# Tuning a minibinder against a viral Rep endonuclease domain

The target is the endonuclease domain of Para-Rep C1, a CRESS-DNA virus Rep protein from Faba bean necrotic yellows C1 alphasatellite.

Target sequence: MACSNWVFTRNFQGALPLLSFDERVQYAVWQHERGTHDHIQGVIQLKKKARFSTVKEIIGGNPHVEKMKGTIEEASAYVQKEETRVAGPWSYGDL

Starting binder, 69 residues: VAESMSVDDLLAEAEALYAEVARHSRDPNLILQFEQMISYLRAMRAEGREADEEQLRTLIELRRRYESQ

Predicted structure:
């Protein structure tokens, strides 16, 4: 089923991928976190509902994506937690 | 040149270029990508890490995009 609000994780090695978004995205917030491996943890809200494959294409780098279960405010706060942050948070657009 | 690169030098160059980009670029994604790079370089400096070739290549590409506007 198509959805507009998504949570994502993009694993990476080496240099931090620098994310950018276009007019399809209403709001996004993300940060660089490090657990066992480096990853980008983020939230993305699209202007229109989209399928799984479209959301992955927008984010890039073959991310793991999930439909958001909570509110955008709760997910945004979770993504911006300091406990695992290496760099960020960064944001695009407005709620 | 050593195999590692000075994070301080890259950060100084990135910050100087960002000041110009933020004033003059009409591409909000370019500005956002500079902000991500600078934030990450500051984290590397705080950790005492040295930059590598990938960090330099990234700065060169962002500079090229700005200069092509």
């Amino acid at each position: 089923m198509a959805c507009s609000n998504w949570v994502f994780t993009r694993n990476f090695q080496g240099a931090l991928p620098l994310l950018s978004f276009d007019e399809r995205v209403q709001y996004a917030v993300w940060q660089h976190e490090r657990g066992t491996h480096d990853h980008i943890q983020g939230v993305i809200q699209l202007k229109k509902k989209a399928r799984f494959s479209t959301v992955k294409e927008i984010i890039g780098g073959n991310p793991h994506v999930e439909k958001m279960k909570g509110t955008i405010e709760e997910a945004s706060a979770y993504v911006q937690k300091e406990e695992t942050r290496v760099a960020g948070p960064w944001s695009y657009g407005d709620l | 040149v050593a195999e590692s690169m000075s994070v301080d030098d890259l950060l100084a160059e990135a910050e100087a270029l960002y000041a110009e980009v933020a004033r003059h670029s009409r591409d909000p994604n370019l500005i956002l990508q500079f902000e991500q790079m600078i934030s990450y370089l500051r984290a590397m400096r705080a950790e005492g890490r040295e930059a590598d070739e990938e960090q330099l290549r990234t700065l060169i590409e962002l500079r090229r995009r700005y200069e092509s506007q």

The site on the target combines a loop running from G14 to F21, loop residues V86 and A87, and strand residues W30, R34, W90, S91 and Y92. The binder meets it mainly with helices 2 and 3. Every structure and binding outcome here is a computer prediction, not a measurement.

Each candidate makes substitutions in the working design, the best binder so far, and is compared with it. Target residues are marked as such, and all others belong to the binder.

## 1. Q33M/E35Q/Y40H

Q: Is Q33M/E35Q/Y40H a good idea or a bad idea for binding?

A: Neither, really. Predicted binding holds steady. On helix 2, M33 still rests against target L18 and S20 but gives up glutamine's hydrogen bond to the target L18 backbone. H40 stays on target L16, trading target H32 for A15, while position 35 only grazes target W90 in either form. Elsewhere, S39 loses its bond to the target G88 backbone and helix 3 gains some packing, so gains and losses may cancel. The working design is unchanged.

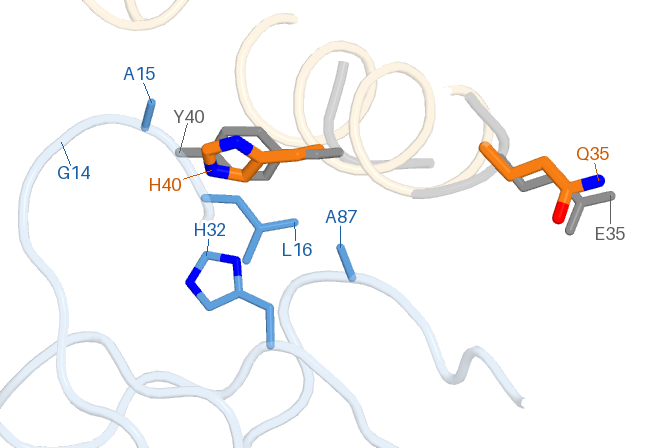
Y40H and E35Q near target A15, L16, H32 and A87, with old side chains gray, new ones orange and target residues blue. Here and below, any dashes link polar atoms that lie close in one sampled model; the text follows the consensus of the predictions, so the two can differ.

## 2. T58Q

Q: What is the expected binding outcome of T58Q?

A: Likely improved over the working design. Threonine at this helix 3 position touches target L18. Glutamine keeps that contact, reaches target A15 and hydrogen bonds to the target L16 backbone, and L62 also settles against target L18. Loops often leave backbone groups free for a partner, and glutamine's longer reach plausibly lets it use one. T58Q is carried forward.

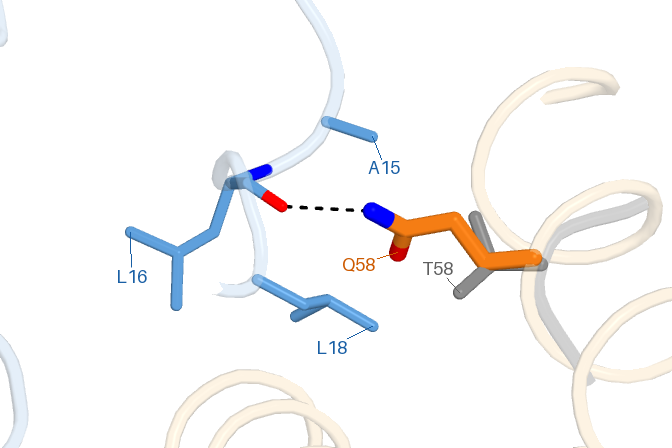
T58Q beside target A15, L16 and L18.

## 3. Q33M/M37L/S39D

Q: Does Q33M/M37L/S39D raise binding?

A: It doesn't; predicted binding is flat. M33 again keeps its packing without the backbone bond, and L37 meets target L18 as methionine does. D39, also on helix 2, hydrogen bonds to target W90 in place of serine's bond to the target G88 backbone. Y40 gains a backbone bond at target G14 as E54 loses one at target A15. These look like even exchanges, and none is kept.

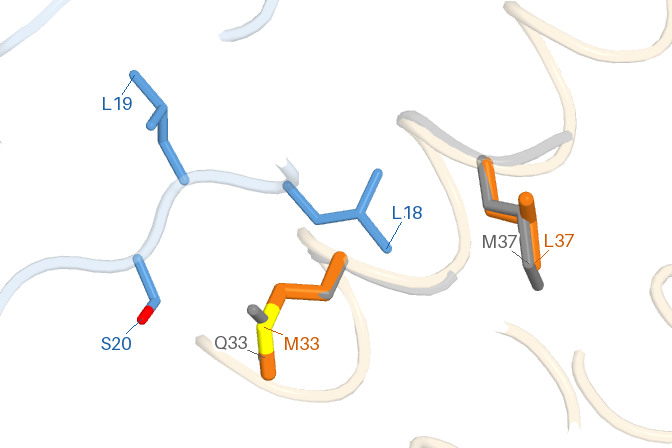
Q33M and M37L with target L18, L19 and S20.

## 4. Q33M/S39D/E54A

Q: Does Q33M/S39D/E54A improve, impair or maintain binding?

A: It is predicted to maintain it. M33 and D39 behave as in candidate 3. On helix 3, A54 still touches target A15, but a methyl group cannot make glutamate's hydrogen bond to that residue's backbone. The bond appears dispensable, at least in this combination. The working design stays.

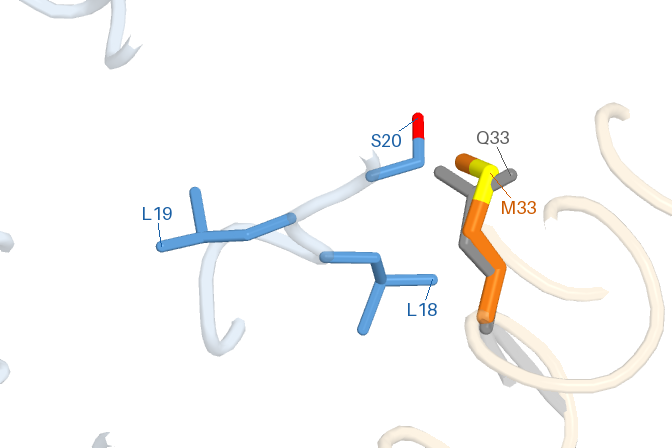
Q33M next to target L18, L19 and S20.

## 5. A43M/E47W/Q55N

Q: Does A43M/E47W/Q55N favor or disfavor binding?

A: It disfavors binding in the prediction. E47, on helix 2, forms a salt bridge with target R34. Tryptophan replaces that charge pair with packing against target R34 and V86. M43 contacts target V86 as alanine does, and position 55 stays at the fringe, near target A15. The lost salt bridge is a reasonable suspect, though it is not tested alone. The candidate is dropped.

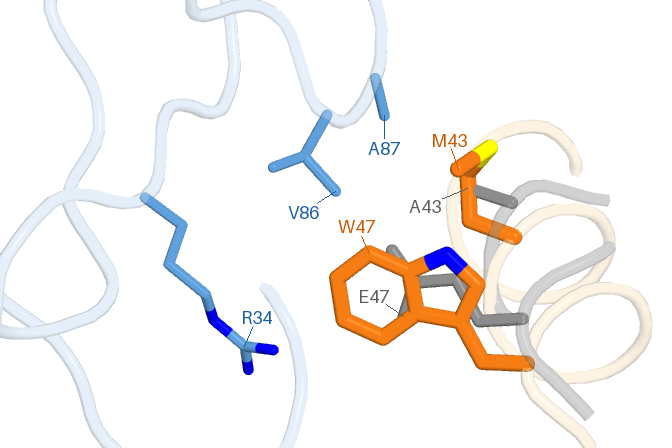
E47W and A43M by target R34, V86 and A87.

## 6. Q55Y

Q: How about Q55Y: good idea or bad idea?

A: Bad idea; predicted binding drops. Glutamine on helix 3 only skims target G14 and A15, whereas tyrosine lies against the latter. Other contacts shift too: L62 leaves target L18, Y40 moves from target H32 to L18, and S39 gains a bond to target W90. The ring may disturb more than it adds, but the contacts give no clear verdict. Q55 stays.

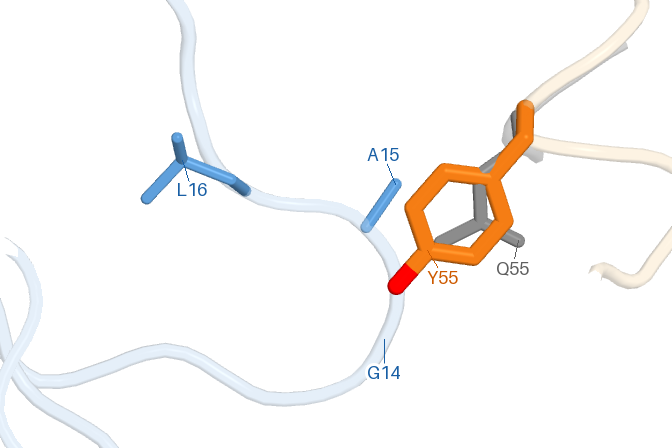
Q55Y alongside target G14, A15 and L16.

## 7. A43G/R49D/E54I

Q: What should we expect from A43G/R49D/E54I?

A: Binding is predicted to be greatly impaired relative to the working design. G43 has no side chain to meet target V86, and glycine tends to destabilize helices. R49D removes a positive charge from a binder loop near target R34, which sounds helpful, yet D49 finds no lasting partner and E47 loses its salt bridge. I54 touches target A15 without the backbone bond. Since candidate 4 tolerates losing that bond, disruption around positions 43 to 49 seems the likelier cause. Nothing is kept.

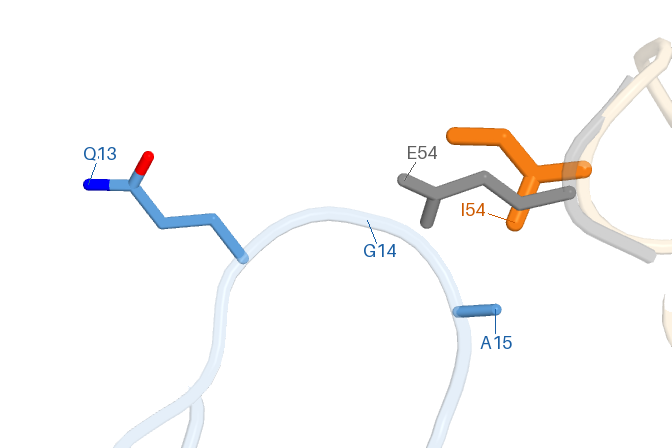
E54I with target Q13, G14 and A15.

## 8. N29L/Q33G/S39M

Q: Does N29L/Q33G/S39M raise binding?

A: It doesn't; it lowers predicted binding sharply. In the working design, N29, Q33 and S39 hydrogen bond to the target backbone at F21, L18 and G88. None of the replacements has a side chain suited to that job, and glycine may also loosen helix 2. The binder can no longer be placed reliably, so its new contacts cannot be read. The working design stands.

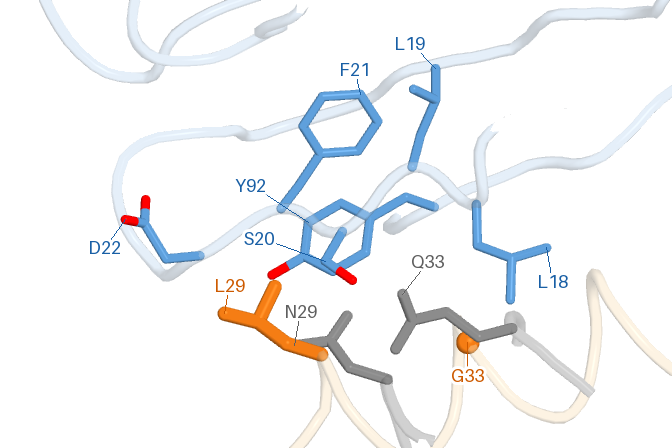
N29L and Q33G near target L18, S20, F21 and Y92.

## 9. Q33M/M37Y/Y40H

Q: Is Q33M/M37Y/Y40H likely to improve, impair or maintain binding?

A: It is expected to improve it slightly. M33 covers target L18 and S20, Y37 brings an aromatic ring to target L18, and H40 sits on target A15 and L16, leaving target H32. Positions 33 and 54 lose their backbone bonds. Tyrosine's broad face may suit the target leucine, but this candidate cannot separate its effect from the others. All three substitutions enter the working design.

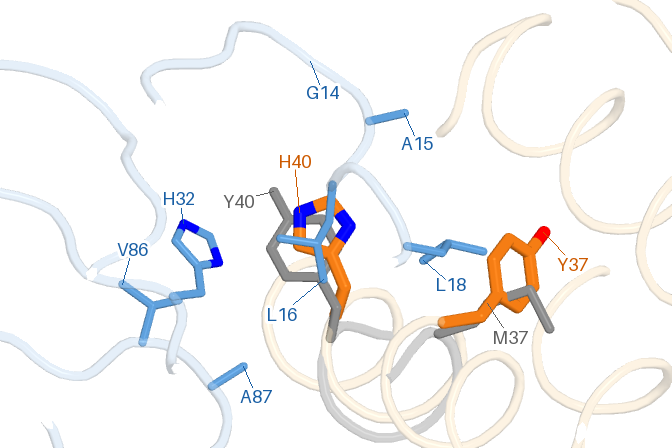
Y40H and M37Y among target A15, L16, L18 and H32.

## 10. L32N/A43L/R49D

Q: Would L32N/A43L/R49D favor or disfavor binding?

A: It disfavors modelled binding. L32, on helix 2, nestles against target W30, S91 and Y92. Asparagine exchanges that packing for a hydrogen bond to the target S91 backbone, probably a poor trade on an aromatic surface. Q36 and S39 also lose packing against target L19 and W90, respectively. L43 makes fuller contact with target V86 and D49 removes the like charge near target R34, but the set as a whole is rejected.

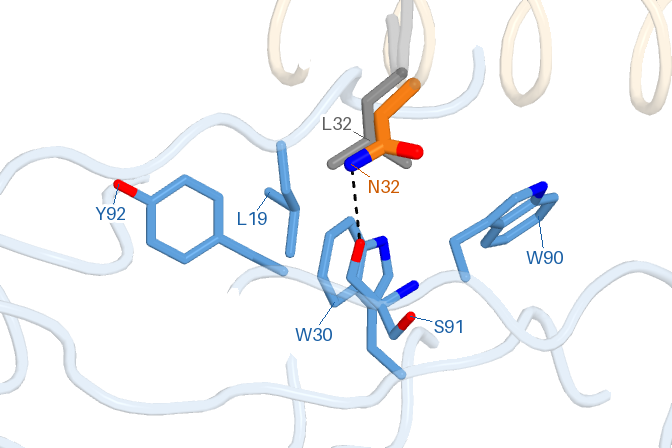
L32N facing target W30, W90, S91 and Y92.

## 11. Y37L

Q: Is Y37L a good or bad idea for binding?

A: Bad idea; computed binding falls. Both side chains touch target L18, but with leucine at 37, L62 loses its own contact there. This single substitution shows that tyrosine is preferred to leucine in this background, perhaps because the larger ring helps both helices close around target L18. Y37 remains.

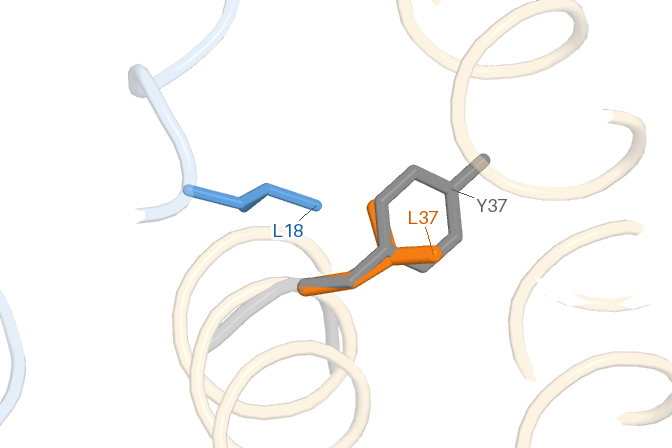
Y37L against target L18.

## 12. E35L/Q36H/Q58F

Q: How is E35L/Q36H/Q58F expected to compare with the working design?

A: Predicted binding is far weaker. E35 is peripheral, but Q36 sits among target L18, L19, W30 and W90, hydrogen bonding to target W30 and the L19 backbone. Histidine may not reproduce that geometry, and phenylalanine cannot make Q58's bond to target L16. No trustworthy bound arrangement emerges, so these explanations rest on the old contacts alone. The candidate is set aside.

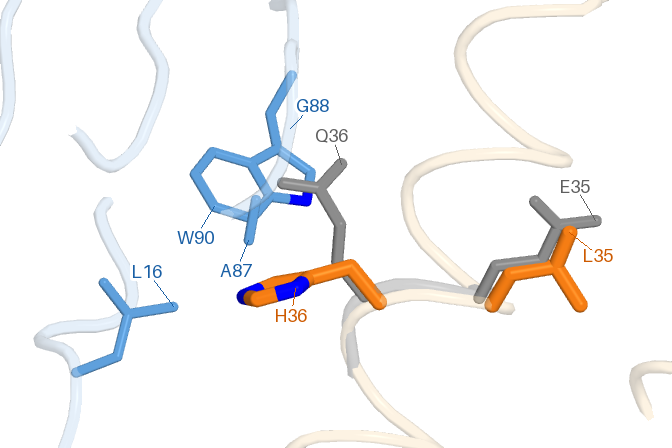
Q36H and E35L near target L16, A87, G88 and W90, with the old binder laid onto the new pose.

## 13. L32Q/M33Y/Q58W

Q: Does L32Q/M33Y/Q58W raise binding?

A: No, it lowers predicted binding by a wide margin. L32Q makes a contact with target W30 and Y92 polar, M33Y adds bulk where methionine meets target L18 and S20, and Q58W removes the amide that bonds to target L16. Any of these could contribute, and the binder's placement is too uncertain to say more. None is carried forward.

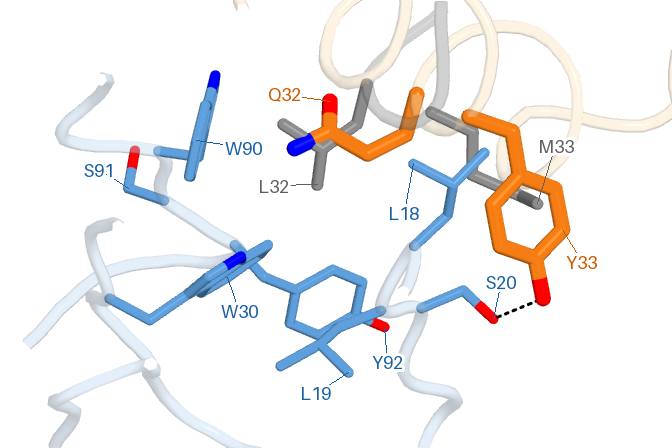
M33Y and L32Q with target L18, S20, W30 and Y92.

## 14. E35Q/Q55E/R64D

Q: Will E35Q/Q55E/R64D improve, impair or maintain binding?

A: It is predicted to improve it. Q35 still just brushes target W90, E55 touches target A15 as glutamine now does, and position 64 on helix 3 has no stable target contact before or after. The visible gain is indirect: H40 hydrogen bonds to the target L16 backbone. Altered charge or a small shift in seating might matter, but the substituted residues' own contacts don't explain the result. All three are kept.

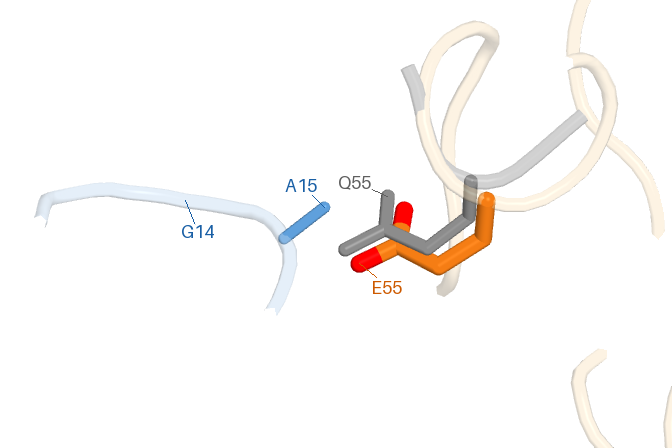
Q55E beside target G14 and A15.

## What this target wants

Candidate 14 is the best design overall. It carries Q33M/E35Q/M37Y/Y40H/Q55E/T58Q/R64D, has a confidently modelled interface and is predicted to bind far better than the starting binder.

Final sequence: VAESMSVDDLLAEAEALYAEVARHSRDPNLILMFQQYISHLRAMRAEGREADEEELRQLIELRDRYESQ

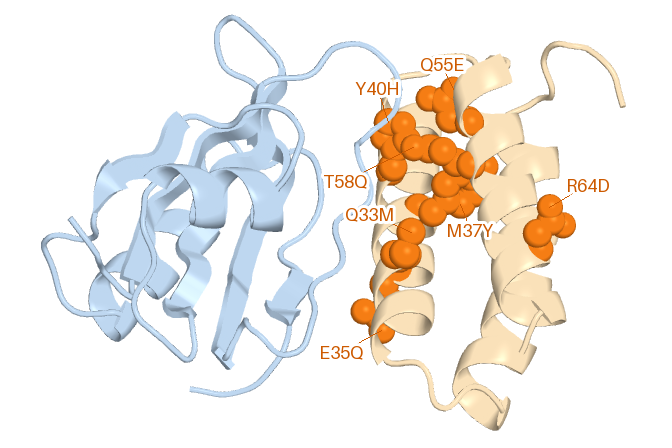
The final complex, with the target pale blue, the binder pale orange and side chains that differ from the start as orange spheres.

The predictions favor a binder that surrounds target L18 while hydrogen bonding to the backbone of its loop. M33, Y37 and L62 supply packing, with tyrosine preferred to leucine at 37. Polar side chains supply the bonds: N29 to target F21, Q36 to target L19, and H40 and Q58 to target L16. Glutamine at 58 has the most direct support, since it improves the design on its own.

On the target's strands, the favored design keeps hydrophobic L32 against target W30 and Y92, the Q36 amide at target W30, small polar S39 at target W90, and acidic E47 opposite target R34. Positions 33, 35, 39 and 54 tolerate some variation.

The predictions argue against tyrosine at 55. With less certainty, because these changes come in groups, they also disfavor polar residues at 32, aromatics at 58, glycine in helix 2, replacing N29 or Q36, and losing the E47 salt bridge.